A nanobody against a cyanobacterial CdiI domain protein

The target is a protein from Cyanobacteriota that contains a CdiI immunity protein domain; the sequence used may be only one domain of it.

Target sequence: MTAFLEAFWHGEGIGDGGDLEEALQAYVEVKPDDDDWPAACAAEGAEPRIERFASFEAYLDNEDALEVIPVSAQMIVDALAQRSA

Starting nanobody (VHH): QVQLVESGGGMVQPGGSLRLSCAASGFTFSSYMMAWVRRAPGKGPEWVSTISAARGTTYYADSVKGRFTISRDNAKNTLYLQMNSLKPEDTALYYCARFRLGDRGLLDEEGAYWGQGTQVTVSS

Modelled complex:
């Protein structure tokens, strides 16, 4: 069963993935050419976070997230470095 | 005006294959998550598969995993469902649906826009 992860920024879902690495790309892709963006994205008040659900079906059934992962600027920096050219 | 037009349904024997298509118009196709939902005779809607907008991540119901493949061609505004190893239990009206991330009401029609469906019948 494939997990479903939803990425939030300023309280809105901005992307998804089947694992953490994929979901983190949502933050990178907002400003993919801006090296300062990871820090700006994680600035006070933005509260980026990723919610992990057991599956997309669980998400559609309004089940609670199994895990809530606060997203740091470093996690976004690492995701940028891992992005395929 | 938003339109989703499904095609490619038909009658097939168990073990057969079909490829469904959904032609989309009237909205920015590449900006929406797309899904297939099916409705078997006498039953409520069942989610089949979803493909995300940005990265094309795919999600499948357990009952179809390994047999069905969802894909999209954003240049042609078209969603696809390749169905292999079809079973009588797959008999249903198959709908193409669009929705936004956060709209958890895909099966309620209030959170999504559905097409009119294409019939798939798997029978000896």
């Amino acid at each position: 069963m494939t997990a479903f992860l939803e990425a939030f920024w300023h309280g809105e879902g901005i992307g998804d993935g089947g694992d953490l690495e994929e979901a983190l790309q949502a933050y990178v892709e907002v400003k993919p050419d801006d090296d300062d963006w990871p820090a700006a994205c994680a600035a006070e008040g933005a509260e980026p976070r990723i919610e992990r659900f057991a599956s997309f079906e669980a998400y559609l059934d309004n089940e609670d997230a199994l895990e809530v992962i606060p997203v740091s600027a470093q996690m976004i920096v690492d995701a940028l470095a891992q992005r395929s050219a | 005006q938003v339109q989703l037009v499904e095609s490619g349904g038909g009658m097939v024997q168990p073990g057969g294959s079909l490829r469904l298509s959904c032609a989309a118009s009237g909205f920015t196709f590449s900006s929406y998550m797309m899904a297939w939902v099916r409705r078997a005779p006498g039953k409520g809607p069942e989610w089949v598969s979803t493909i995300s907008a940005a990265r094309g991540t795919t999600y499948y119901a357990d009952s179809v995993k390994g047999r069905f493949t969802i894909s999209r061609d954003n240049a042609k505004n078209t969603l696809y469902l390749q169905m292999n190893s079809l079973k009588p239990e797959d008999t249903a009206l198959y709908y193409c649906a669009r929705f936004r991330l956060g709209d958890r009401g895909l099966l309620d029609e209030e959170g999504a826009y559905w097409g009119q469906g294409t019939q798939v019948t798997v029978s000896s």

The site combines strands bearing Phe4, Glu6 and the glycine-rich stretch from Gly13 to Gly17 with helical segments bearing the acidic Glu22 and Glu29 and the largely hydrophobic Phe56, Tyr59 and Leu60. At the start, the binder's framework Trp47, CDR2 and CDR3 gather around target Phe56, and both loops also reach the strands. Numbering runs sequentially along each chain and follows no antibody scheme; each chain has its own Tyr59. All structures here are computed, and every outcome comes from comparing predicted interfaces, with nothing measured.

1. Mutating binder glycine 102 to lysine and arginine 104 to valine gives a candidate predicted to bind far more weakly than the starting design. Originally, the Gly102 backbone hydrogen bonds to target Tyr59, while Arg104 lies against target Phe53 and bonds to Asn62 and the backbone of Tyr59 and Glu63. Valine's side chain cannot make such bonds, a possible cause, but the candidate has no reliable placement.

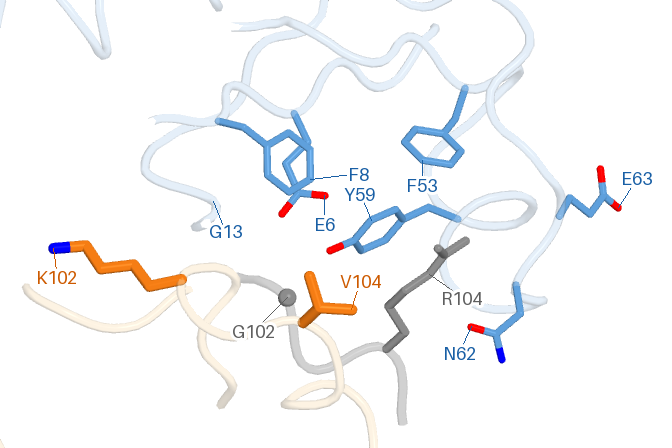
Binder arginine 104 to valine and glycine 102 to lysine, overlaid on the earlier pose, with old side chains gray, new ones orange and target residues, including Phe53, Tyr59 and Glu63, blue. Throughout, dashed lines are the polar contacts of just the one model drawn; a bond that most other predictions lack is treated as absent in the text.

2. With binder tyrosine 59 changed to histidine and leucine 106 to isoleucine, predicted binding is much weaker. The tyrosine had touched target Phe4 and Phe56 and hydrogen bonded to Asp16 and the Gly17 backbone; the leucine had met target Leu60. Although both mutations look mild, the model finds no convincing complex.

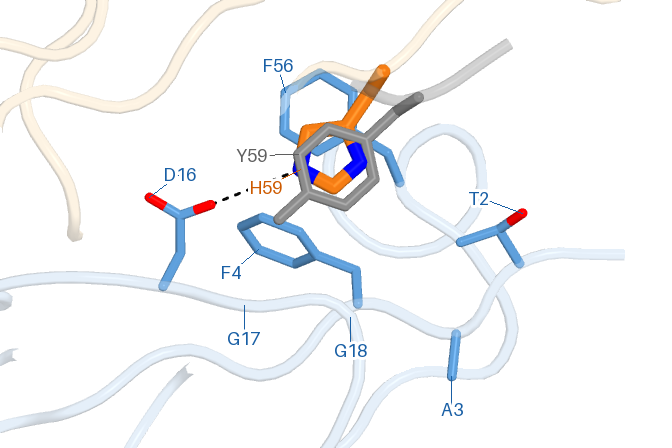
Binder tyrosine 59 to histidine, with target Phe4, Asp16, Gly17 and Phe56.

3. The binder with phenylalanine 99 changed to histidine and leucine 101 to tyrosine is predicted to bind more tightly and becomes the best design so far. His99 still rests on target Phe56. Tyr101 keeps leucine's contacts with target Glu6, Gly13 and Gly15, extends to Ile14 and hydrogen bonds to Asp16. Glycines leave a strand's backbone exposed, so a flat ring with a polar tip plausibly suits this surface, though either mutation may contribute. Binder Met33 also gains target Phe4, while bonds from binder Gly102 to target Tyr59 and binder Arg104 to target Asn62 disappear.

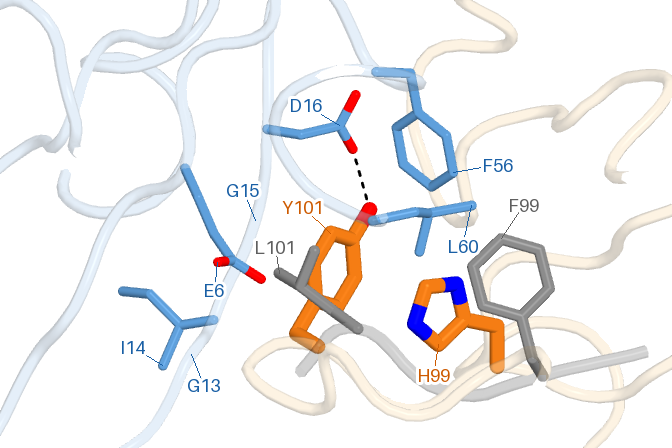
Binder leucine 101 to tyrosine and phenylalanine 99 to histidine, with target Glu6, Gly13 to Asp16, and Phe56.

4. Changing binder tyrosine 101 to arginine and glycine 102 to valine greatly weakens predicted binding. In the best design so far, Tyr101 covers the strand and the Gly102 backbone bonds to target Glu6. The new contacts are uncertain, but a flexible cation beside a branched residue may fit this flat surface poorly.

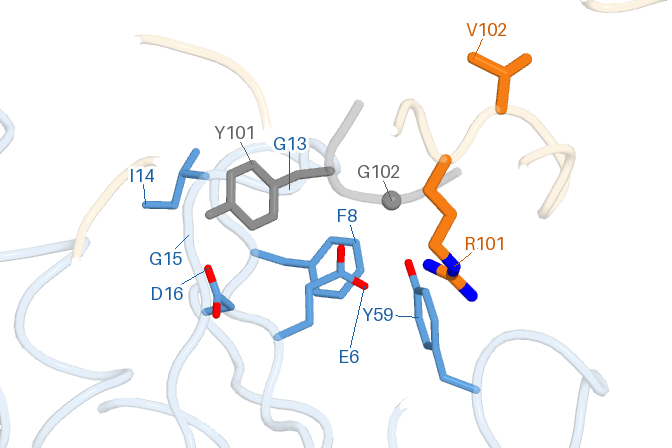
Binder tyrosine 101 to arginine and glycine 102 to valine, overlaid on the earlier pose beside target Glu6, Gly13 and Asp16.

5. Binder alanine 54 to serine, together with glycine 105 to arginine, yields tighter predicted binding, and both mutations are carried forward. Alanine only grazed target Glu29, whereas serine hydrogen bonds to it, and binder Arg55 now also lies against that glutamate. Position 105 has no persistent target contact before or after. The contacts point toward the serine, but an effect of arginine's charge on this acidic target cannot be excluded.

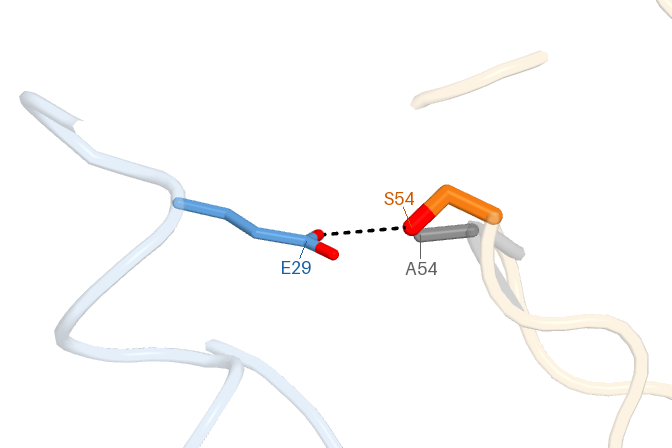
Binder alanine 54 to serine, with target Glu29.

6. A candidate changing binder serine 52 to lysine and tyrosine 101 to methionine is predicted to bind far more weakly. Ser52 had only brushed target Asp16, to which Tyr101 bonded. Lysine may be too long here, and methionine lacks both ring and hydroxyl, but no dependable structure is available to confirm either idea.

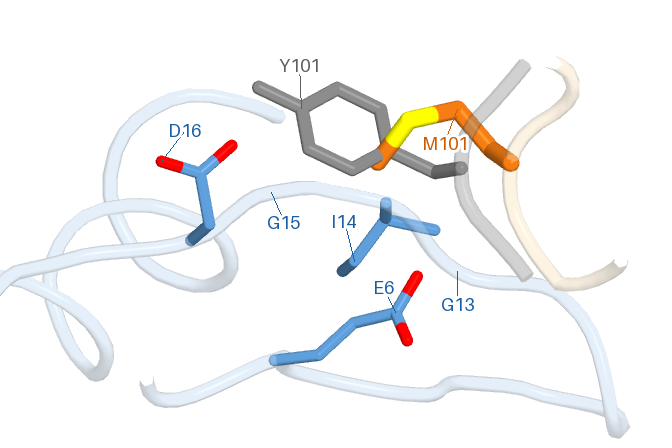
Binder tyrosine 101 to methionine, with target Glu6 and Gly13 to Asp16.

7. Returning binder histidine 99 to phenylalanine while changing tyrosine 101 to serine makes predicted binding much weaker. Phe99 retains target Phe56 and adds target Tyr59, but Ser101 hardly reaches the strand and makes no bond to target Asp16. A hydroxyl apparently needs the reach and surface of the ring beneath it.

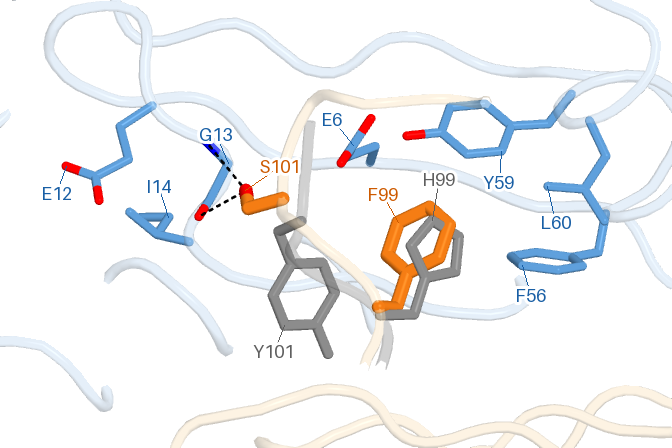
Binder tyrosine 101 to serine and histidine 99 to phenylalanine, with target Glu6, Gly13, Phe56 and Tyr59.

8. When binder methionine 33 changes to valine and tyrosine 101 to isoleucine, predicted affinity falls steeply. Position 33 trades target Phe4 for Asp16, and Ile101 covers target Gly13 to Gly15 but loses Glu6 and Asp16. The binder's CDR2 gains bonds to target Glu22 while giving up contacts with Gln25 and Glu29, so the loss could have several sources.

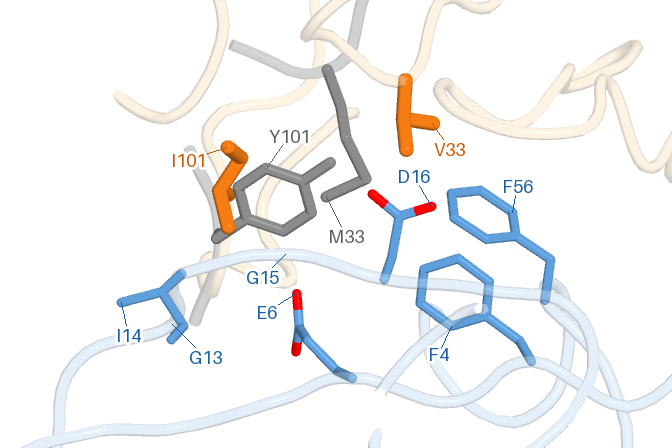
Binder tyrosine 101 to isoleucine and methionine 33 to valine, with target Phe4, Glu6 and Gly13 to Asp16.

9. Mutating binder tyrosine 101 to glutamate and aspartate 103 to proline produces a candidate expected to bind far more weakly. It cannot be placed with confidence. Glutamate could be repelled by target Glu6 and Asp16, the tyrosine's former partners. Asp103 only skimmed target Tyr59, but proline could distort the loop.

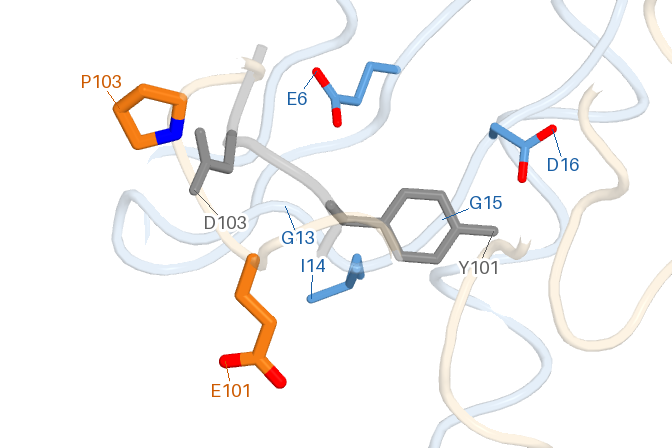
Binder tyrosine 101 to glutamate and aspartate 103 to proline, overlaid on the earlier pose near target Glu6 and Asp16.

10. Binder serine 52 to arginine, paired with arginine 104 to leucine, sharply reduces predicted affinity. The resulting geometry is unresolved. Leucine might imitate arginine's packing against target Phe53 and Tyr59, but not its bonds to the target backbone, and a large residue at 52 may crowd the space near target Asp16.

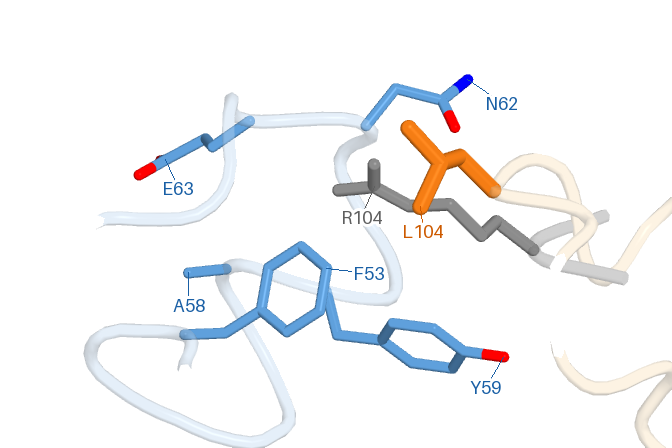
Binder arginine 104 to leucine, with target Phe53, Tyr59, Asn62 and Glu63.

11. After reverting tyrosine 101 to leucine and arginine 105 to glycine, the binder is predicted to bind much more weakly. Leucine preserves most strand contacts but misses target Asp16, and position 105 still has no stable partner. Binder Ser54 loses its bond to target Glu29, while binder Met33 gains target Phe56 and Gly102 bonds to target Tyr59. This fits a role for the Asp16 bond without isolating it.

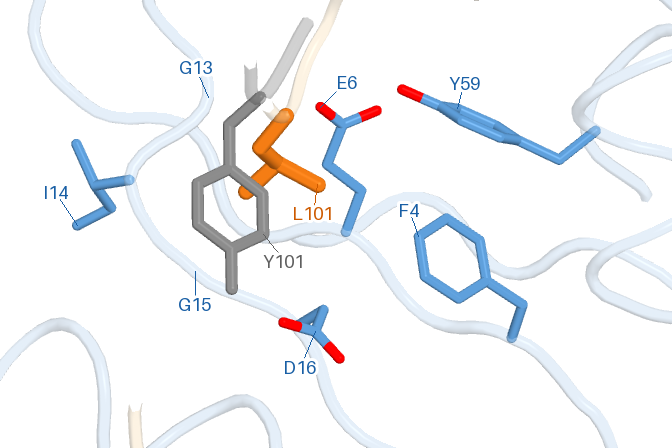
Binder tyrosine 101 to leucine, with target Glu6 and Gly13 to Asp16.

12. Changing binder serine 52 to alanine and arginine 104 to methionine leaves predicted binding far weaker. No trustworthy arrangement emerges. Alanine removes only a hydroxyl near target Asp16, while methionine keeps a long chain without the guanidinium. Losing the bonds to the backbone of target Tyr59 and Glu63 is therefore a plausible cause, though the serine may matter too.

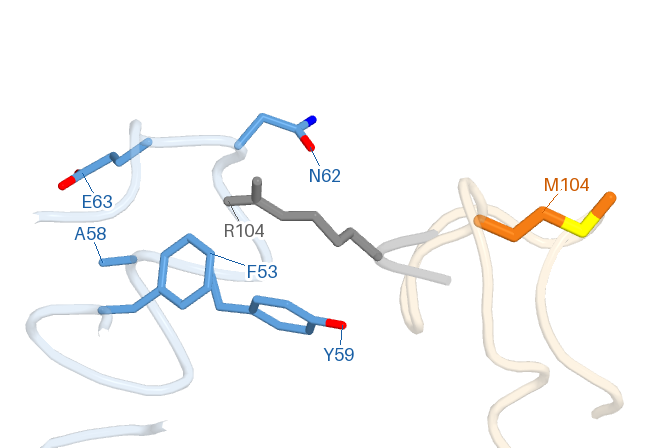
Binder arginine 104 to methionine, overlaid on the earlier pose beside target Phe53, Tyr59 and Glu63.

13. With arginine 55 mutated to tyrosine and glycine 102 to methionine, the binder is predicted to bind more weakly. Tyr55 makes no lasting contact, and target Glu29 loses both the Arg55 salt bridge and the Ser54 hydrogen bond from the binder. Met102 bonds through its backbone to target Glu6 and Tyr59 and touches Phe8, Glu12 and Gly13. Added contacts thus need not improve a design, and these do not reveal which mutation is responsible.

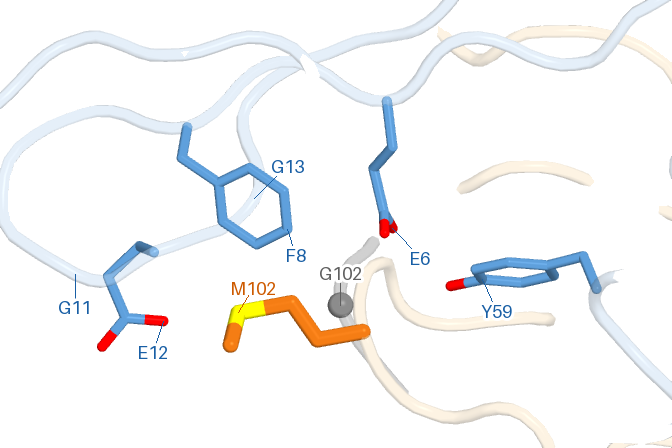
Binder glycine 102 to methionine, with target Glu6, Phe8, Glu12 and Tyr59.

14. Binder tyrosine 101 to arginine with glycine 102 to glutamate brings a large drop in predicted affinity. Arg101 only grazes target Glu6, Gly13 and Tyr59, and Glu102 loses the backbone bond to target Glu6 without finding another partner. Positive charge at 101 seems a poor substitute for a ring lying along the strand.

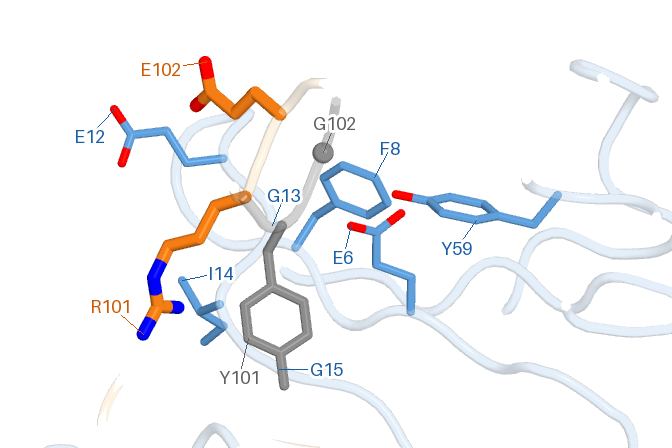
Binder tyrosine 101 to arginine and glycine 102 to glutamate, with target Glu6, Gly13 and Tyr59.

15. The candidate changing binder glycine 102 to tyrosine and arginine 104 to valine is predicted to bind far more weakly. Its position on the target is uncertain. Bulk at 102 may disturb the approach to target Glu6, while valine cannot reproduce arginine's bonds to target Tyr59 and Glu63.

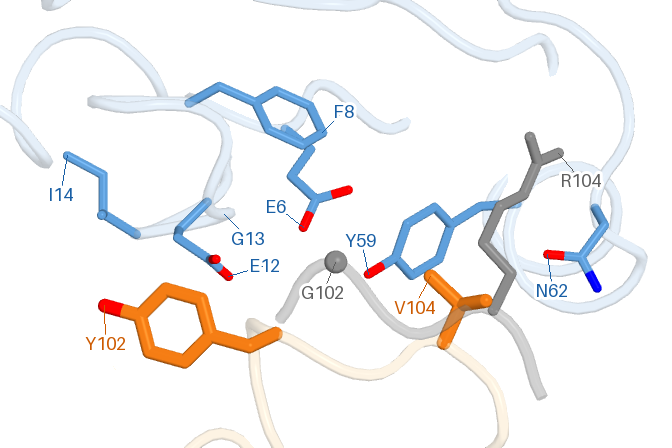
Binder arginine 104 to valine and glycine 102 to tyrosine, with target Glu6, Phe8, Tyr59 and Asn62.

16. Mutating binder histidine 99 to glycine and glycine 102 to arginine greatly lowers predicted affinity. Position 99 leaves target Phe56, although binder Met33 and Leu106 now touch that ring. Arg102 keeps the bond to target Glu6, adds bonds to Tyr59 and Gly11 and meets Phe8, but sits close to target Arg49. Charge repulsion or a cavity at 99 could outweigh these gains.

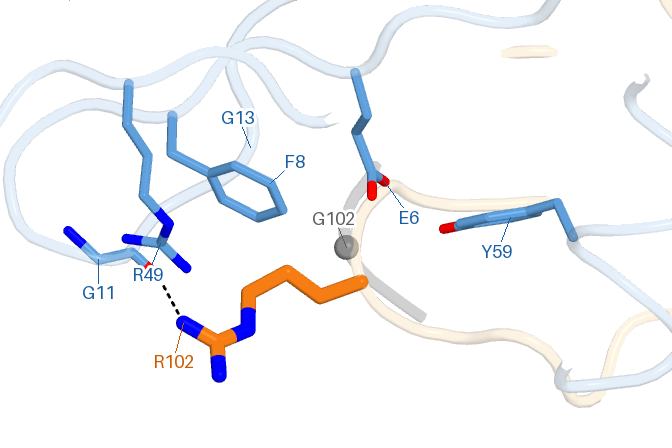
Binder glycine 102 to arginine, with target Glu6, Phe8, Gly11 and Arg49.

17. When threonine 50 changes to tyrosine and tyrosine 101 to threonine, the binder is expected to bind much more weakly. The model settles on no clear complex. Thr50 already touched target Phe56, so a ring may overfill that space, while threonine at 101 is probably too short to span target Glu6 and Asp16.

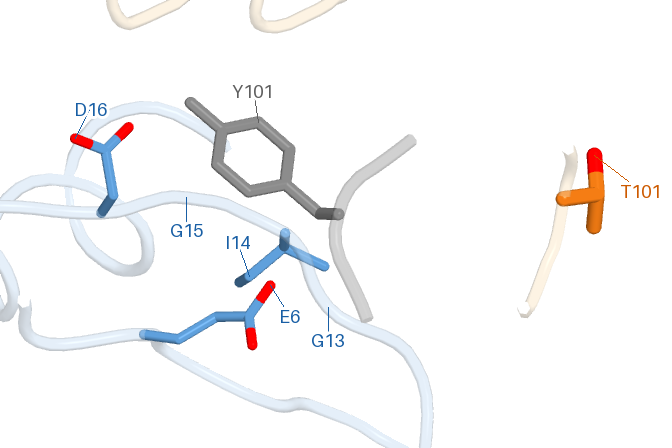
Binder tyrosine 101 to threonine, overlaid on the earlier pose beside target Glu6 and Gly13 to Asp16.

18. Changing binder serine 31 to arginine and arginine 55 to glycine gives a candidate predicted to bind more tightly, and both mutations are kept. Ser31 had no regular partner, and Arg31 only brushes target Ile14, Glu29 and Val30. Gly55 gives up the salt bridge to target Glu29. Binder Ser54 also loses its bond to that residue, binder Tyr59 its bond to target Asp16, and binder His99 its contact with target Phe56. In exchange, binder Ser52 bonds to target Glu22, and binder Met33 reaches target Asp16 and Phe56. Glycine may let CDR2 settle differently, although the two mutations cannot be separated.

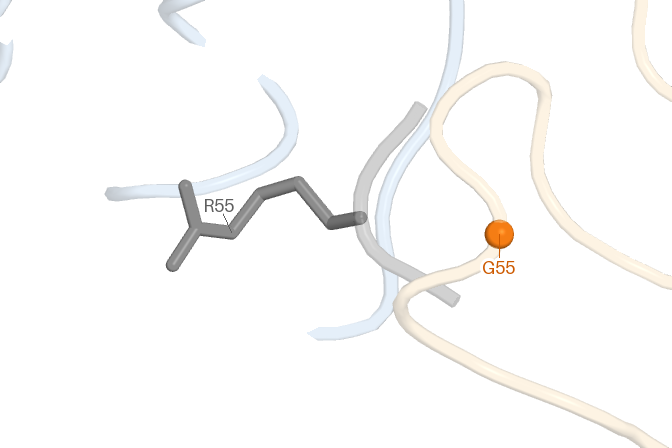
Binder arginine 55 to glycine, with the old binder overlaid on the new pose and no target residue near enough to draw.

Candidate 18 is the best design overall, with a confidently modelled interface, and is predicted to bind far more tightly than the start. It carries Arg31, Ser54, Gly55, His99, Tyr101 and Arg105 from candidates 3, 5 and 18.

Final sequence: QVQLVESGGGMVQPGGSLRLSCAASGFTFSRYMMAWVRRAPGKGPEWVSTISASGGTTYYADSVKGRFTISRDNAKNTLYLQMNSLKPEDTALYYCARHRYGDRRLLDEEGAYWGQGTQVTVSS

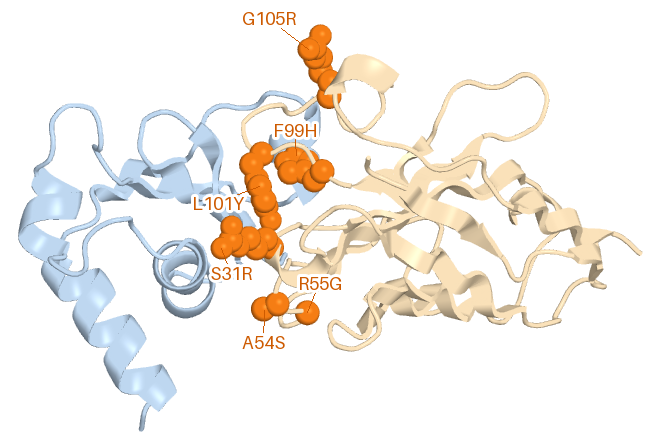
The final complex, with the target pale blue, the binder pale orange and side chains that differ from the start as orange spheres.

Because every mutation came with a partner, preferences at single positions remain inferences. In the binder's CDR3, the predictions favor tyrosine at 101 to cover the glycine-rich strand and bond to target Asp16, glycine at 102 beside target Glu6, and arginine at 104 to bond to the backbone of target Tyr59 and Glu63. They also favor keeping target Phe56 surrounded, here by binder Met33, Trp47, Thr50, Tyr59 and Leu106, with His99 bonding to the neighboring target Tyr59.

In CDR2, the predictions favor small residues that can gather around target Glu22, which finally bonds to binder Ser52, Ser54, Thr57 and the Gly56 backbone; the salt bridge to target Glu29 appears dispensable. They argue against long cations at binder position 52, bulk at 50 or 102, non-aromatic residues at 101 and purely hydrophobic replacements at 104.